# Nanobody variants against a bacterial Ryr domain protein

The target is a bacterial ryanodine receptor Ryr domain-containing protein.

Target sequence, possibly a single domain: MKESKQTYIPSPMDLSSVELPESLIELSEMIAKNVHEVWSKSRMDEGWTYGPERDDIHKKHPCLVPYEDLPEGEKEYDRNTALNTIKLVKHLGYKIEKGK

Starting nanobody, numbered sequentially along the chain: QVQLQESGGGLVQAGGSLRLSCTTSGFTFSIQVVSWFRQAPGEEREFVGAIFTVTRATYYADSVKGRFTISRDNAKNTFYLQMNSLKTEDTAVYYCAAGNGGDRYLDKPEGYAYWGQGTQVTVSS

Folding the sequences together gives this model.
């Protein structure tokens, strides 16, 4: 009955103590760019376009620009997501190495 | 549910220092950024600075750069705003806020889903 909707309790892993070598900086930036591309594509598919200020009525967003043109603080959202995913990979016991 | 509570406000002379704390509870891994805003009477809330929870990168409004520093404790449930070289223009109610990144608007209140109740900082000349 109404119990099924109240029984799911998300339990993400605690990655707060995971540390990463600085050798993964280039990787994290490449992932961050793709995170931005996915977010931008999703917004544009929903009818959003660029505007210098956010406008929810006309679906305008100032971050709908190429990653390289984002203010650094807005790039940081993508970097934050990327780094957290890399931490998860390490936490699960995998090693990350660039192939030849 | 995420809950935020500020503390450490008070009266301080110009040129002095003060450290604000933002204690979090119910904080989830989906929170990407914790930020400080301030509001003087009759004004809109103004961005002060932000810290990202994973990269630990910090960002500041131009009016406070070099004077204010945001940090997080080792237990990662308390965020600090260290305010140095205070000016009378810094007098305001200071709020901490938390965002999950869905709105992606770092320096505007609309980018943040969770807010504390605020703590008063008064800088006397």
């Amino acid at each position: 009955m109404k119990e099924s909707k109240q029984t799911y309790i998300p339990s993400p892993m605690d990655l707060s103590s995971v540390e990463l070598p600085e050798s993964l900086i280039e990787l994290s930036e490449m992932i961050a760019k793709n995170v931005h591309e996915v977010w931008s594509k999703s917004r544009m598919d929903e009818g959003w376009t660029y505007g210098p200020e956010r406008d929810d009525i006309h679906k305008k967003h100032p971050c709908l620009v190429p990653y390289e043109d984002l203010p650094e603080g807005e790039k940081e959202y993508d970097r934050n997501t990327a780094l957290n995913t890399i931490k998860l990979v390490k936490h699960l016991g995998y090693k990350i190495e660039k192939g030849k | 549910q995420v809950q935020l509570q500020e503390s450490g406000g008070g009266l301080v002379q110009a040129g002095g220092s003060l450290r604000l704390s933002c204690t979090t509870s119910g904080f989830t891994f989906s929170i990407q950024v914790v930020s400080w805003f301030r509001q003087a009477p009759g004004e809109e809330r103004e961005f002060v600075g932000a810290i990202f929870t994973v990269t630990r990168a910090t960002y500041y409004a131009d009016s406070v750069k070099g004077r204010f520093t945001i940090s997080r404790d080792n237990a990662k449930n308390t965020f600090y705003l260290q305010m140095n070289s205070l000016k009378t223009e810094d007098t305001a109610v200071y709020y901490c806020a938390a965002g999950n990144g869905g709105d992606r608007y770092l320096d505007k209140p609309e980018g943040y889903a969770y807010w504390g109740q605020g703590t008063q900082v008064t800088v006397s000349s």

All structures and effects on binding are computed rather than measured, and may be mistaken.

## Trial 1

The starting nanobody, the first template, receives Tyr59→Trp + Tyr105→Ser. In CDR2, Tyr59 lies against target Gly73 and hydrogen-bonds to Glu76 and the Glu72 backbone. In CDR3, Tyr105 rests on target Arg54 and Pro62.

The pair is expected to reduce affinity sharply. No reliable binding pose emerges. Tryptophan may fit poorly where the tyrosine hydroxyl bonded, and serine offers less packing surface, but their effects cannot be separated.

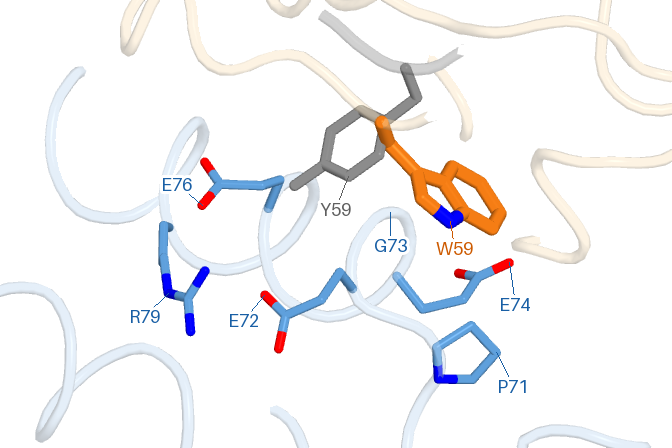
Tyr59→Trp near target Glu72, Gly73 and Glu76, with the old side chain gray, the new one orange and target residues blue. Here and below, any dashes link polar atoms that lie close in one sampled model; the text counts only contacts that most of the models share.

## Trial 2

The swaps are Thr55→Gln + Arg104→Ile. Thr55 in CDR2 hydrogen-bonds to Glu76 and, through its backbone, Asn80 on a target helix. Arg104 in CDR3 contacts target Tyr77 and forms a salt bridge with Asp78.

A large drop in affinity is expected, and the nanobody's placement becomes uncertain. Glutamine may be too long for threonine's niche, while isoleucine cannot pair with an acid.

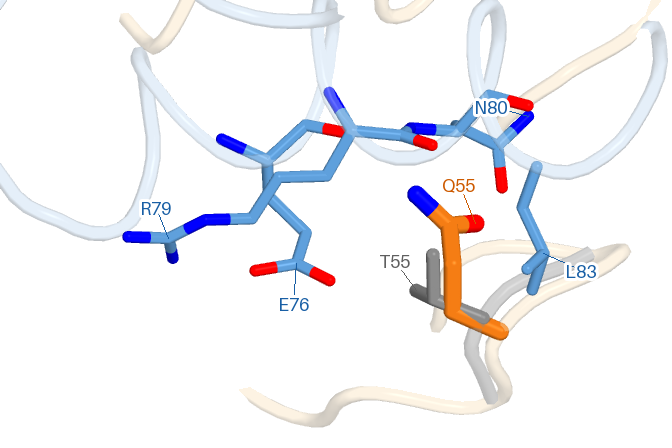
Thr55→Gln, overlaid on the template's pose, beside target Glu76, Arg79, Asn80 and Leu83.

## Trial 3

CDR3 takes Asp103→Gly + Leu106→Ile. Asp103 forms a salt bridge with target Arg54. Leu106 sits against target Gly73 and Tyr77, its backbone bonding to Glu74.

Together they are expected to reduce affinity. Ile106 keeps leucine's contacts, but Gly103 has no lasting partner. Binder Arg104 leaves target Tyr77 and gains a salt bridge with Glu74. Losing the aspartate's charge or loosening the loop could explain the decline.

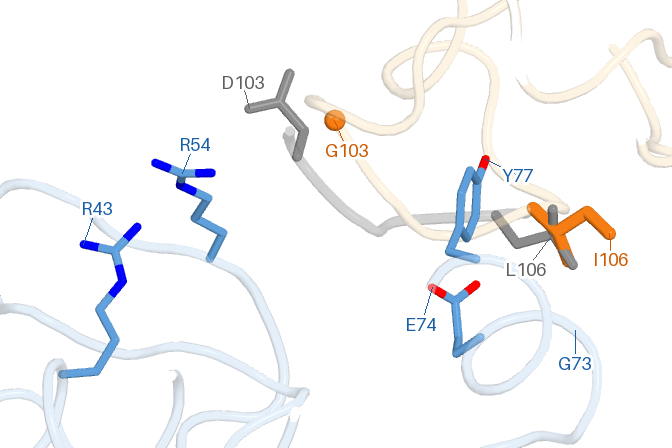
Asp103→Gly + Leu106→Ile with target Arg54, Gly73, Glu74 and Tyr77.

## Trial 4

This trial combines Phe29→His + Thr55→Asp. Phe29 in CDR1 touches target Pro12 and Asp14, while Thr55 nestles among target Glu76, Arg79, Asn80 and Leu83.

Affinity is expected to fall steeply. There is no dependable pose to inspect, but an aspartate beside target Glu76 plausibly replaces a hydrogen bond with charge repulsion.

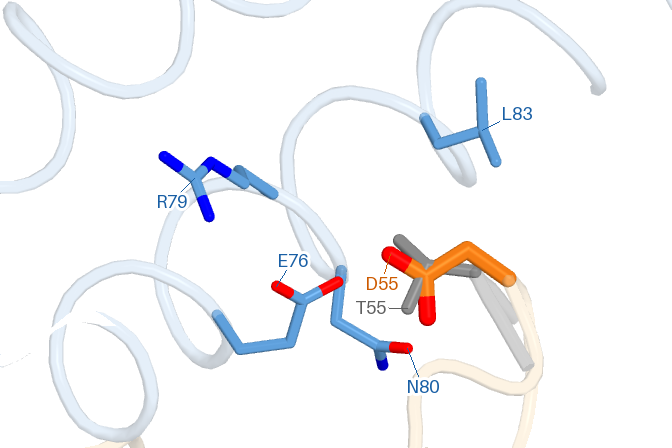
Thr55→Asp, overlaid on the template's pose, among target Glu76, Arg79, Asn80 and Leu83.

## Trial 5

Next comes Phe29→Ser + Gly102→Ala. Phe29 lies on target Pro12 and Asp14, and Gly102 in CDR3 has no consistent contact.

The combination is expected to enhance affinity and becomes the template. Ser29 only grazes target Pro12 and Met13, and Ala102 brushes target Arg54. These faint contacts do not explain the gain or show which swap is responsible.

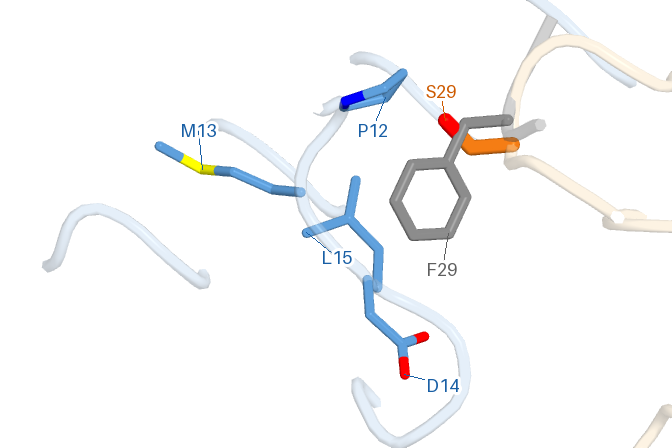
Phe29→Ser beside target Pro12, Met13 and Asp14.

## Trial 6

Asp103→Glu + Arg104→His alters neighboring CDR3 charges. Asp103 pairs with target Arg54, and Arg104 with target Asp78 while leaning on Tyr77.

Expected affinity is about unchanged, so the template stays. Glu103 preserves its salt bridge, whereas His104 only skims target Cys63 and Glu74. The contacts leave unclear why losing arginine's salt bridge costs so little here.

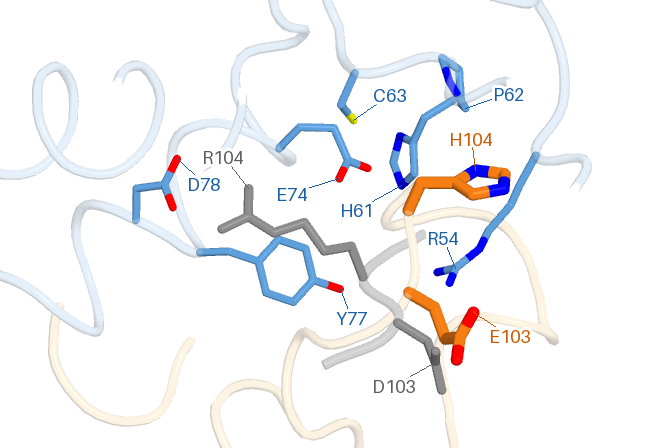
Asp103→Glu + Arg104→His with target Arg54, Cys63, Glu74, Tyr77 and Asp78.

## Trial 7

The binder receives Val54→Arg + Arg104→Gln. Val54 in CDR2 fits against target Asn80, Leu83, Asn84 and Lys87, with a backbone hydrogen bond to Asn80. Arg104 engages target Tyr77 and Asp78.

These swaps are expected to reduce affinity greatly, and no trustworthy pose results. A long, positive side chain may crowd the helix and repel target Lys87, while glutamine gives up a salt bridge.

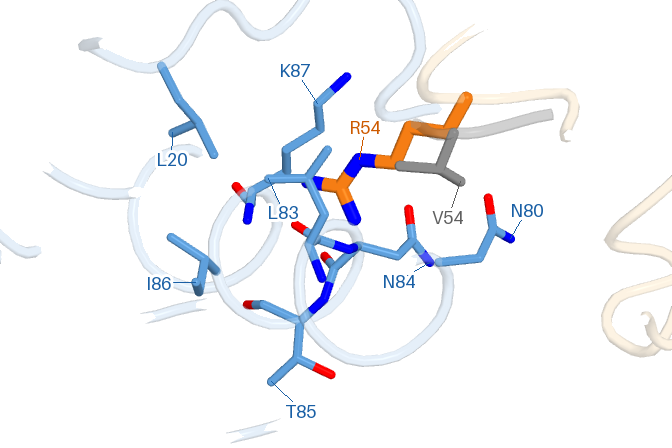
Binder Val54→Arg, overlaid on the template's pose, near target Asn80, Leu83, Asn84 and Lys87.

## Trial 8

A single swap, Ala102→Glu, replaces a CDR3 residue that lightly touches target Arg54.

Enhanced affinity is expected, and this variant becomes the template. The Glu102 backbone hydrogen-bonds to target Trp39 and Arg43. Binder Asp103 gains a salt bridge with target Arg43, and binder Gln32 and Thr53 bond to the target's Tyr77 backbone and Asn80, respectively. Extra negative charge probably helps settle the loop beside the target's arginines.

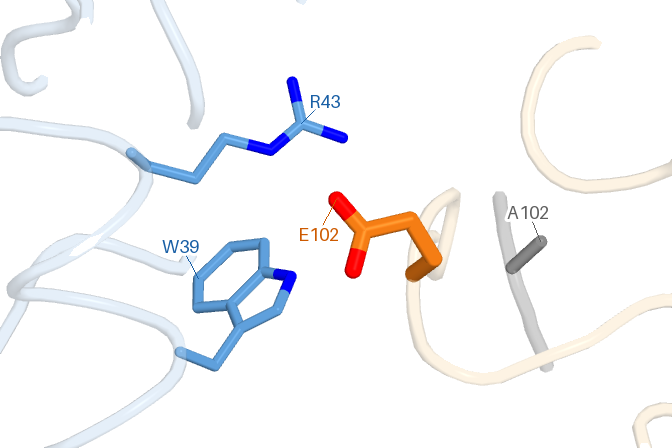
Ala102→Glu beside target Trp39 and Arg43.

## Trial 9

Phe52→Lys changes a CDR2 residue whose ring lies across target Glu76, Tyr77 and Asn80.

The swap is expected to reduce affinity severely, leaving the binding geometry unresolved. Although lysine could in principle pair with target Glu76, this patch seems to need a broad, nonpolar face.

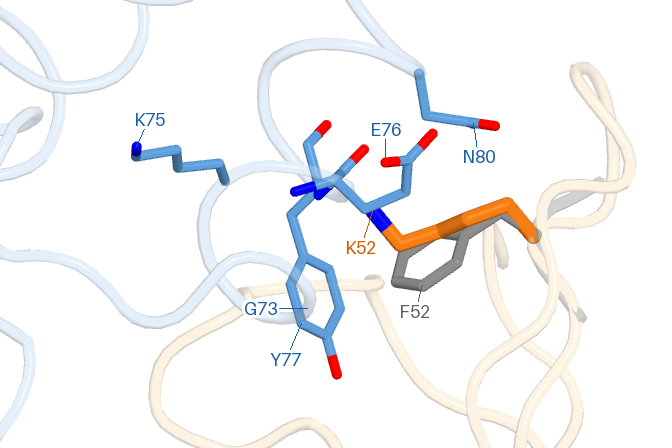
Phe52→Lys, overlaid on the template's pose, against target Glu76, Tyr77 and Asn80.

## Trial 10

Glu102→Asn replaces the CDR3 residue whose backbone bonds to target Trp39 and Arg43.

Lower affinity is expected. Asn102 scarcely reaches either partner, and the hydrogen bonds that binder Gln32 and Thr53 gained in trial 8 disappear. Since neutral alanine and asparagine both trail glutamate, its charge or length may be what positions the backbone.

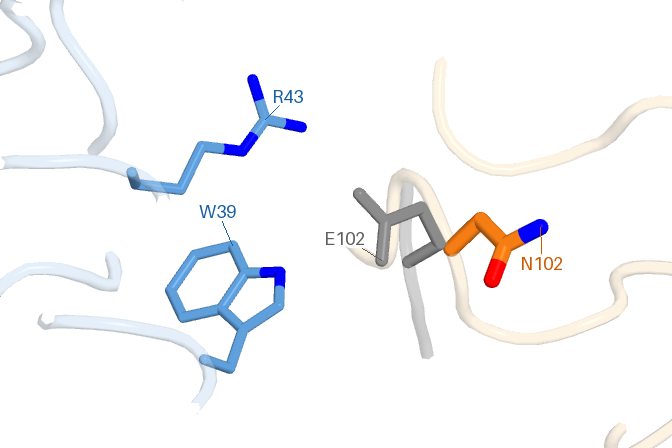
Glu102→Asn next to target Trp39 and Arg43.

## Trial 11

CDR2 takes Val54→Leu + Tyr59→Leu. Val54 meets target Asn80, Leu83, Asn84 and Lys87, and Tyr59 hydrogen-bonds to target Glu72 and Glu76.

The expected result is much weaker affinity. Leu54 no longer packs against target Leu83 or Lys87, and Leu59 touches only target Gly73. Both ends of the helical contact appear to suffer, through altered shape at one and a missing hydroxyl at the other.

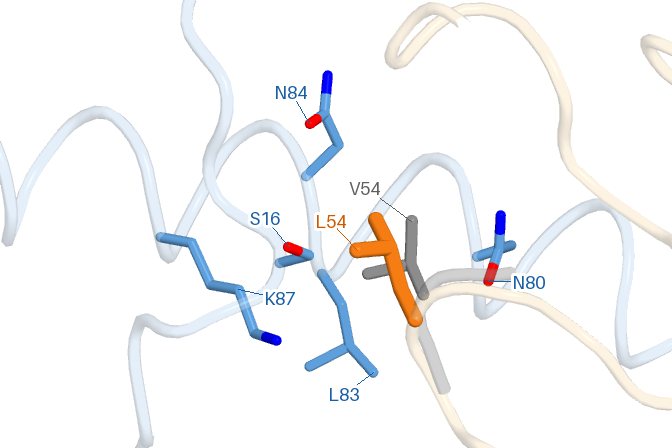
Val54→Leu with target Asn80, Leu83, Asn84 and Lys87.

## Trial 12

Val54→Leu now comes alone, at the same patch of target Asn80, Leu83, Asn84 and Lys87.

By itself it is expected to reduce affinity sharply. Leu54 adds a backbone hydrogen bond to target Lys87 but again loses packing there and at Leu83. Binder Gln32 and Arg104 also lose bonds to the target's backbone. Compact, beta-branched valine apparently seats the nanobody better than a longer side chain does.

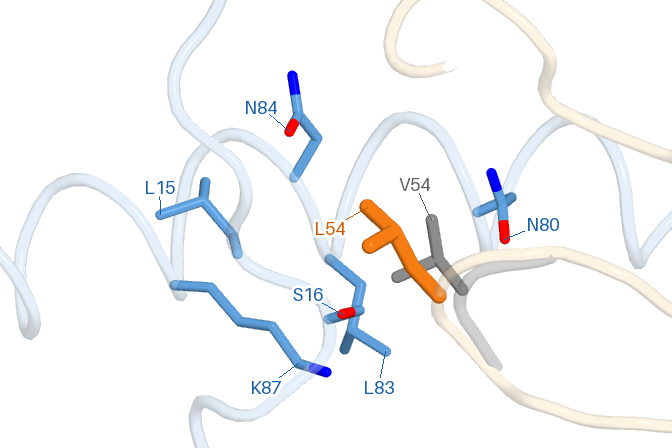
Val54→Leu near target Ser16, Asn80, Leu83, Asn84 and Lys87.

## Trial 13

The swaps are Phe52→Asn + Arg104→Asn. Phe52 covers target Glu76, Tyr77 and Asn80. In this template, Arg104 contacts target Trp39, Cys63 and Tyr77, hydrogen-bonds with His61 and Glu74, and pairs with Asp78.

A major loss of affinity is expected, with no credible docked arrangement. Short, neutral asparagine probably replaces neither the ring's surface nor arginine's reach.

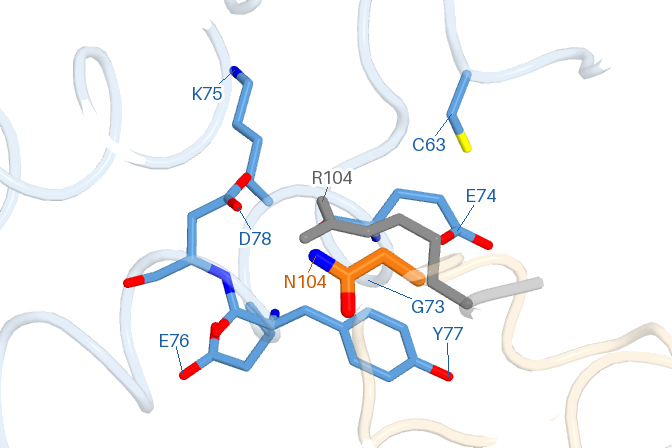
Arg104→Asn, overlaid on the template's pose, near target Cys63, Glu74, Tyr77 and Asp78.

## Trial 14

Arg104→Leu changes only the residue that lies against target Trp39, Cys63 and Tyr77 and bridges to Asp78.

This is expected to reduce affinity greatly. Leu104 makes only glancing contacts, and binder Glu102 loses its bond to target Trp39. The site seems to prefer a large side chain capable of hydrogen bonding. Charge may not be essential, since histidine is tolerated alongside Glu103 on an earlier template.

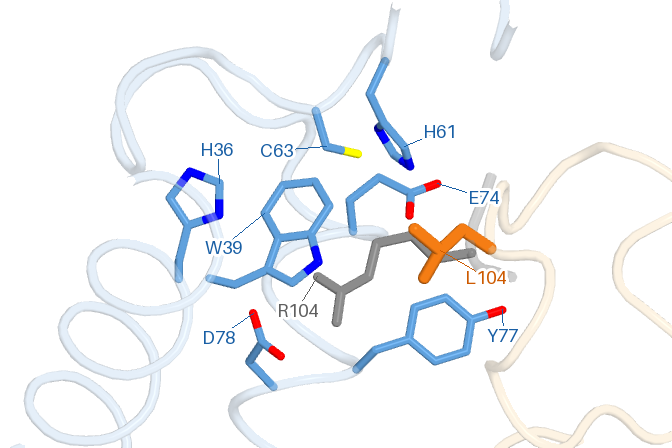
Arg104→Leu among target Trp39, His61, Cys63, Tyr77 and Asp78.

## Trial 15

Phe52→Thr returns to the CDR2 position facing target Glu76, Tyr77 and Asn80.

Expected affinity drops steeply, and the nanobody cannot be placed reliably. With both long lysine and small threonine faring badly alone, the missing aromatic ring is the likely common cause.

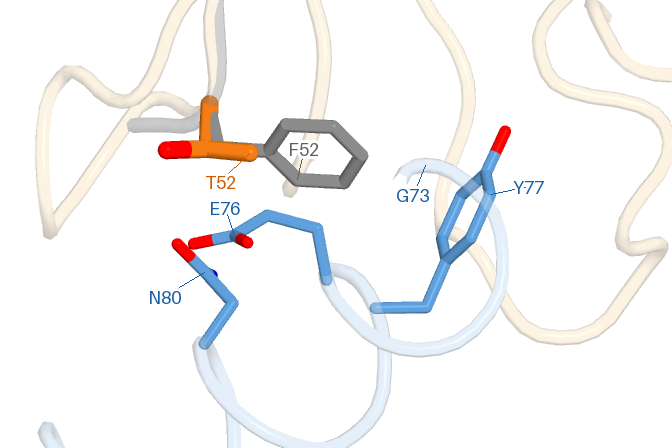
Phe52→Thr, overlaid on the template's pose, beside target Glu76, Tyr77 and Asn80.

## Trial 16

Val33→Ala + Leu106→Ile changes CDR1 and CDR3 residues that both touch target Tyr77. Leu106 also meets target Gly73 and Glu74.

The pair is expected to reduce affinity strongly. Ile106 retains its partners, but Ala33 hardly reaches the tyrosine, and binder Arg104 loses contacts with target His61 and Cys63. Alanine may leave a gap, though its effect is not isolated.

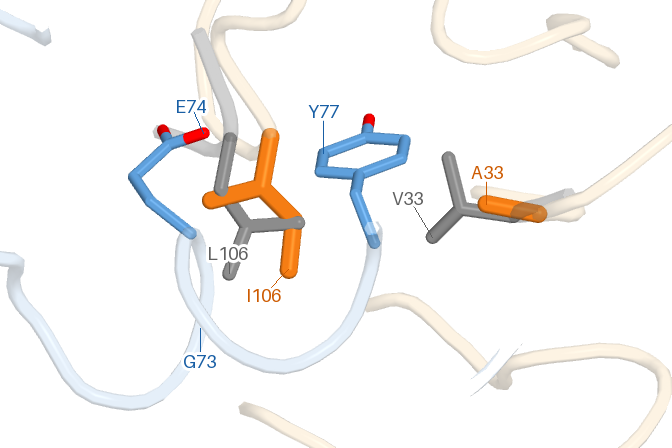
Val33→Ala + Leu106→Ile around target Gly73, Glu74 and Tyr77.

## Trial 17

The template receives Val33→Leu + Tyr59→His. Val33 touches target Tyr77, while Tyr59 spans target Glu72, Gly73 and Glu76.

Reduced affinity is expected. Leu33 still meets target Tyr77, but His59 keeps only target Gly73. Histidine is probably too short to reproduce tyrosine's hydrogen bonds, although leucine's added bulk may also matter.

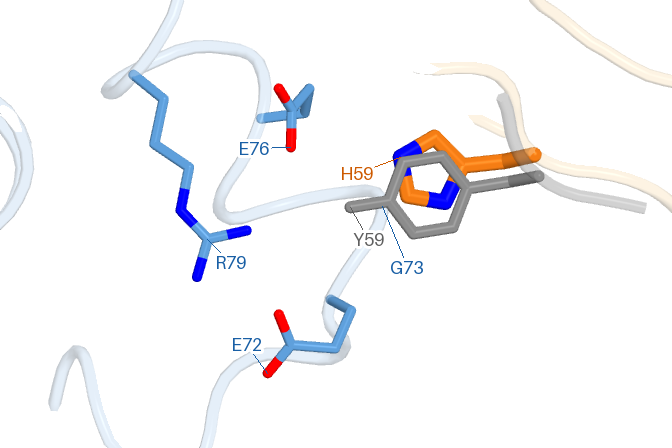
Tyr59→His near target Glu72, Gly73 and Glu76.

## Trial 18

CDR3 takes Tyr105→Leu + Leu106→Ile. Tyr105 rests on target Arg54 and Pro62. Leu106 contacts target Gly73 and Tyr77, its backbone bonding to Glu74.

These swaps are expected to enhance affinity, and both are kept. Leu105 holds the old contacts and adds target His61 and a backbone bond to Glu74. Ile106 adds a backbone bond to target Tyr77. Binder Gln32 switches to target Asn80, which binder Thr53 releases. The loop may sit more snugly, but neither swap can be credited alone.

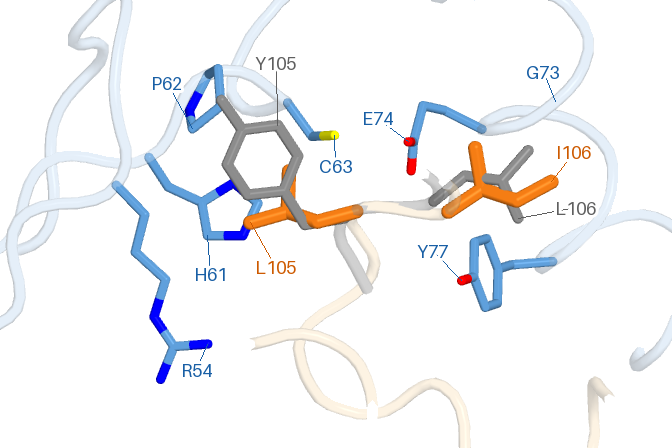
Tyr105→Leu + Leu106→Ile with target Arg54, His61, Pro62, Glu74 and Tyr77.

## The resulting design

The trial 18 variant ranks highest, with far better predicted affinity than the start. It carries Phe29→Ser + Gly102→Glu + Tyr105→Leu + Leu106→Ile.

Final sequence: QVQLQESGGGLVQAGGSLRLSCTTSGFTSSIQVVSWFRQAPGEEREFVGAIFTVTRATYYADSVKGRFTISRDNAKNTFYLQMNSLKTEDTAVYYCAAGNGEDRLIDKPEGYAYWGQGTQVTVSS

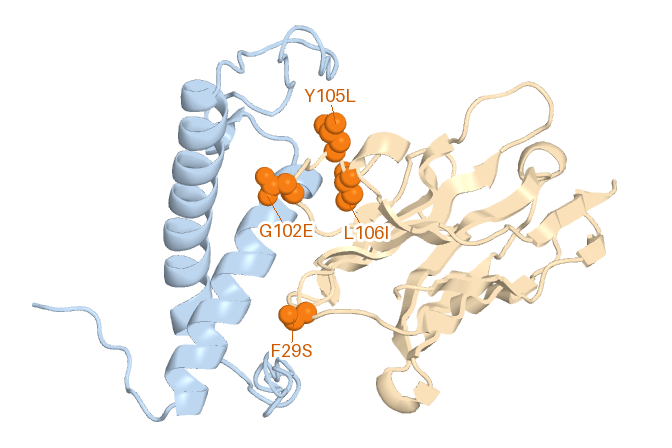
The final complex, with the target pale blue, the binder pale orange and side chains that differ from the start as orange spheres.

## What the predictions favor

Along the target helix from Glu72 to Lys87, the predictions favor a closely fitted CDR2: aromatic Phe52, compact Val54, small polar Thr55 and the long hydrogen-bonding reach of Tyr59. Single swaps support the first two, while the others rest on paired swaps. Binder Val33 and Ile106 supply nonpolar packing around target Tyr77.

In CDR3, they favor acids at 102 and 103 near target Arg43 and Arg54, arginine at 104 reaching target Asp78, and aliphatic residues together at 105 and 106. Binder position 29 does not appear to need a ring.

The clearest things to avoid are removing the ring at binder position 52, lengthening 54, neutralizing 102 and making 104 aliphatic. Paired swaps also caution against shrinking 33, putting glutamine or aspartate at 55, replacing Tyr59 and dropping the acid at 103.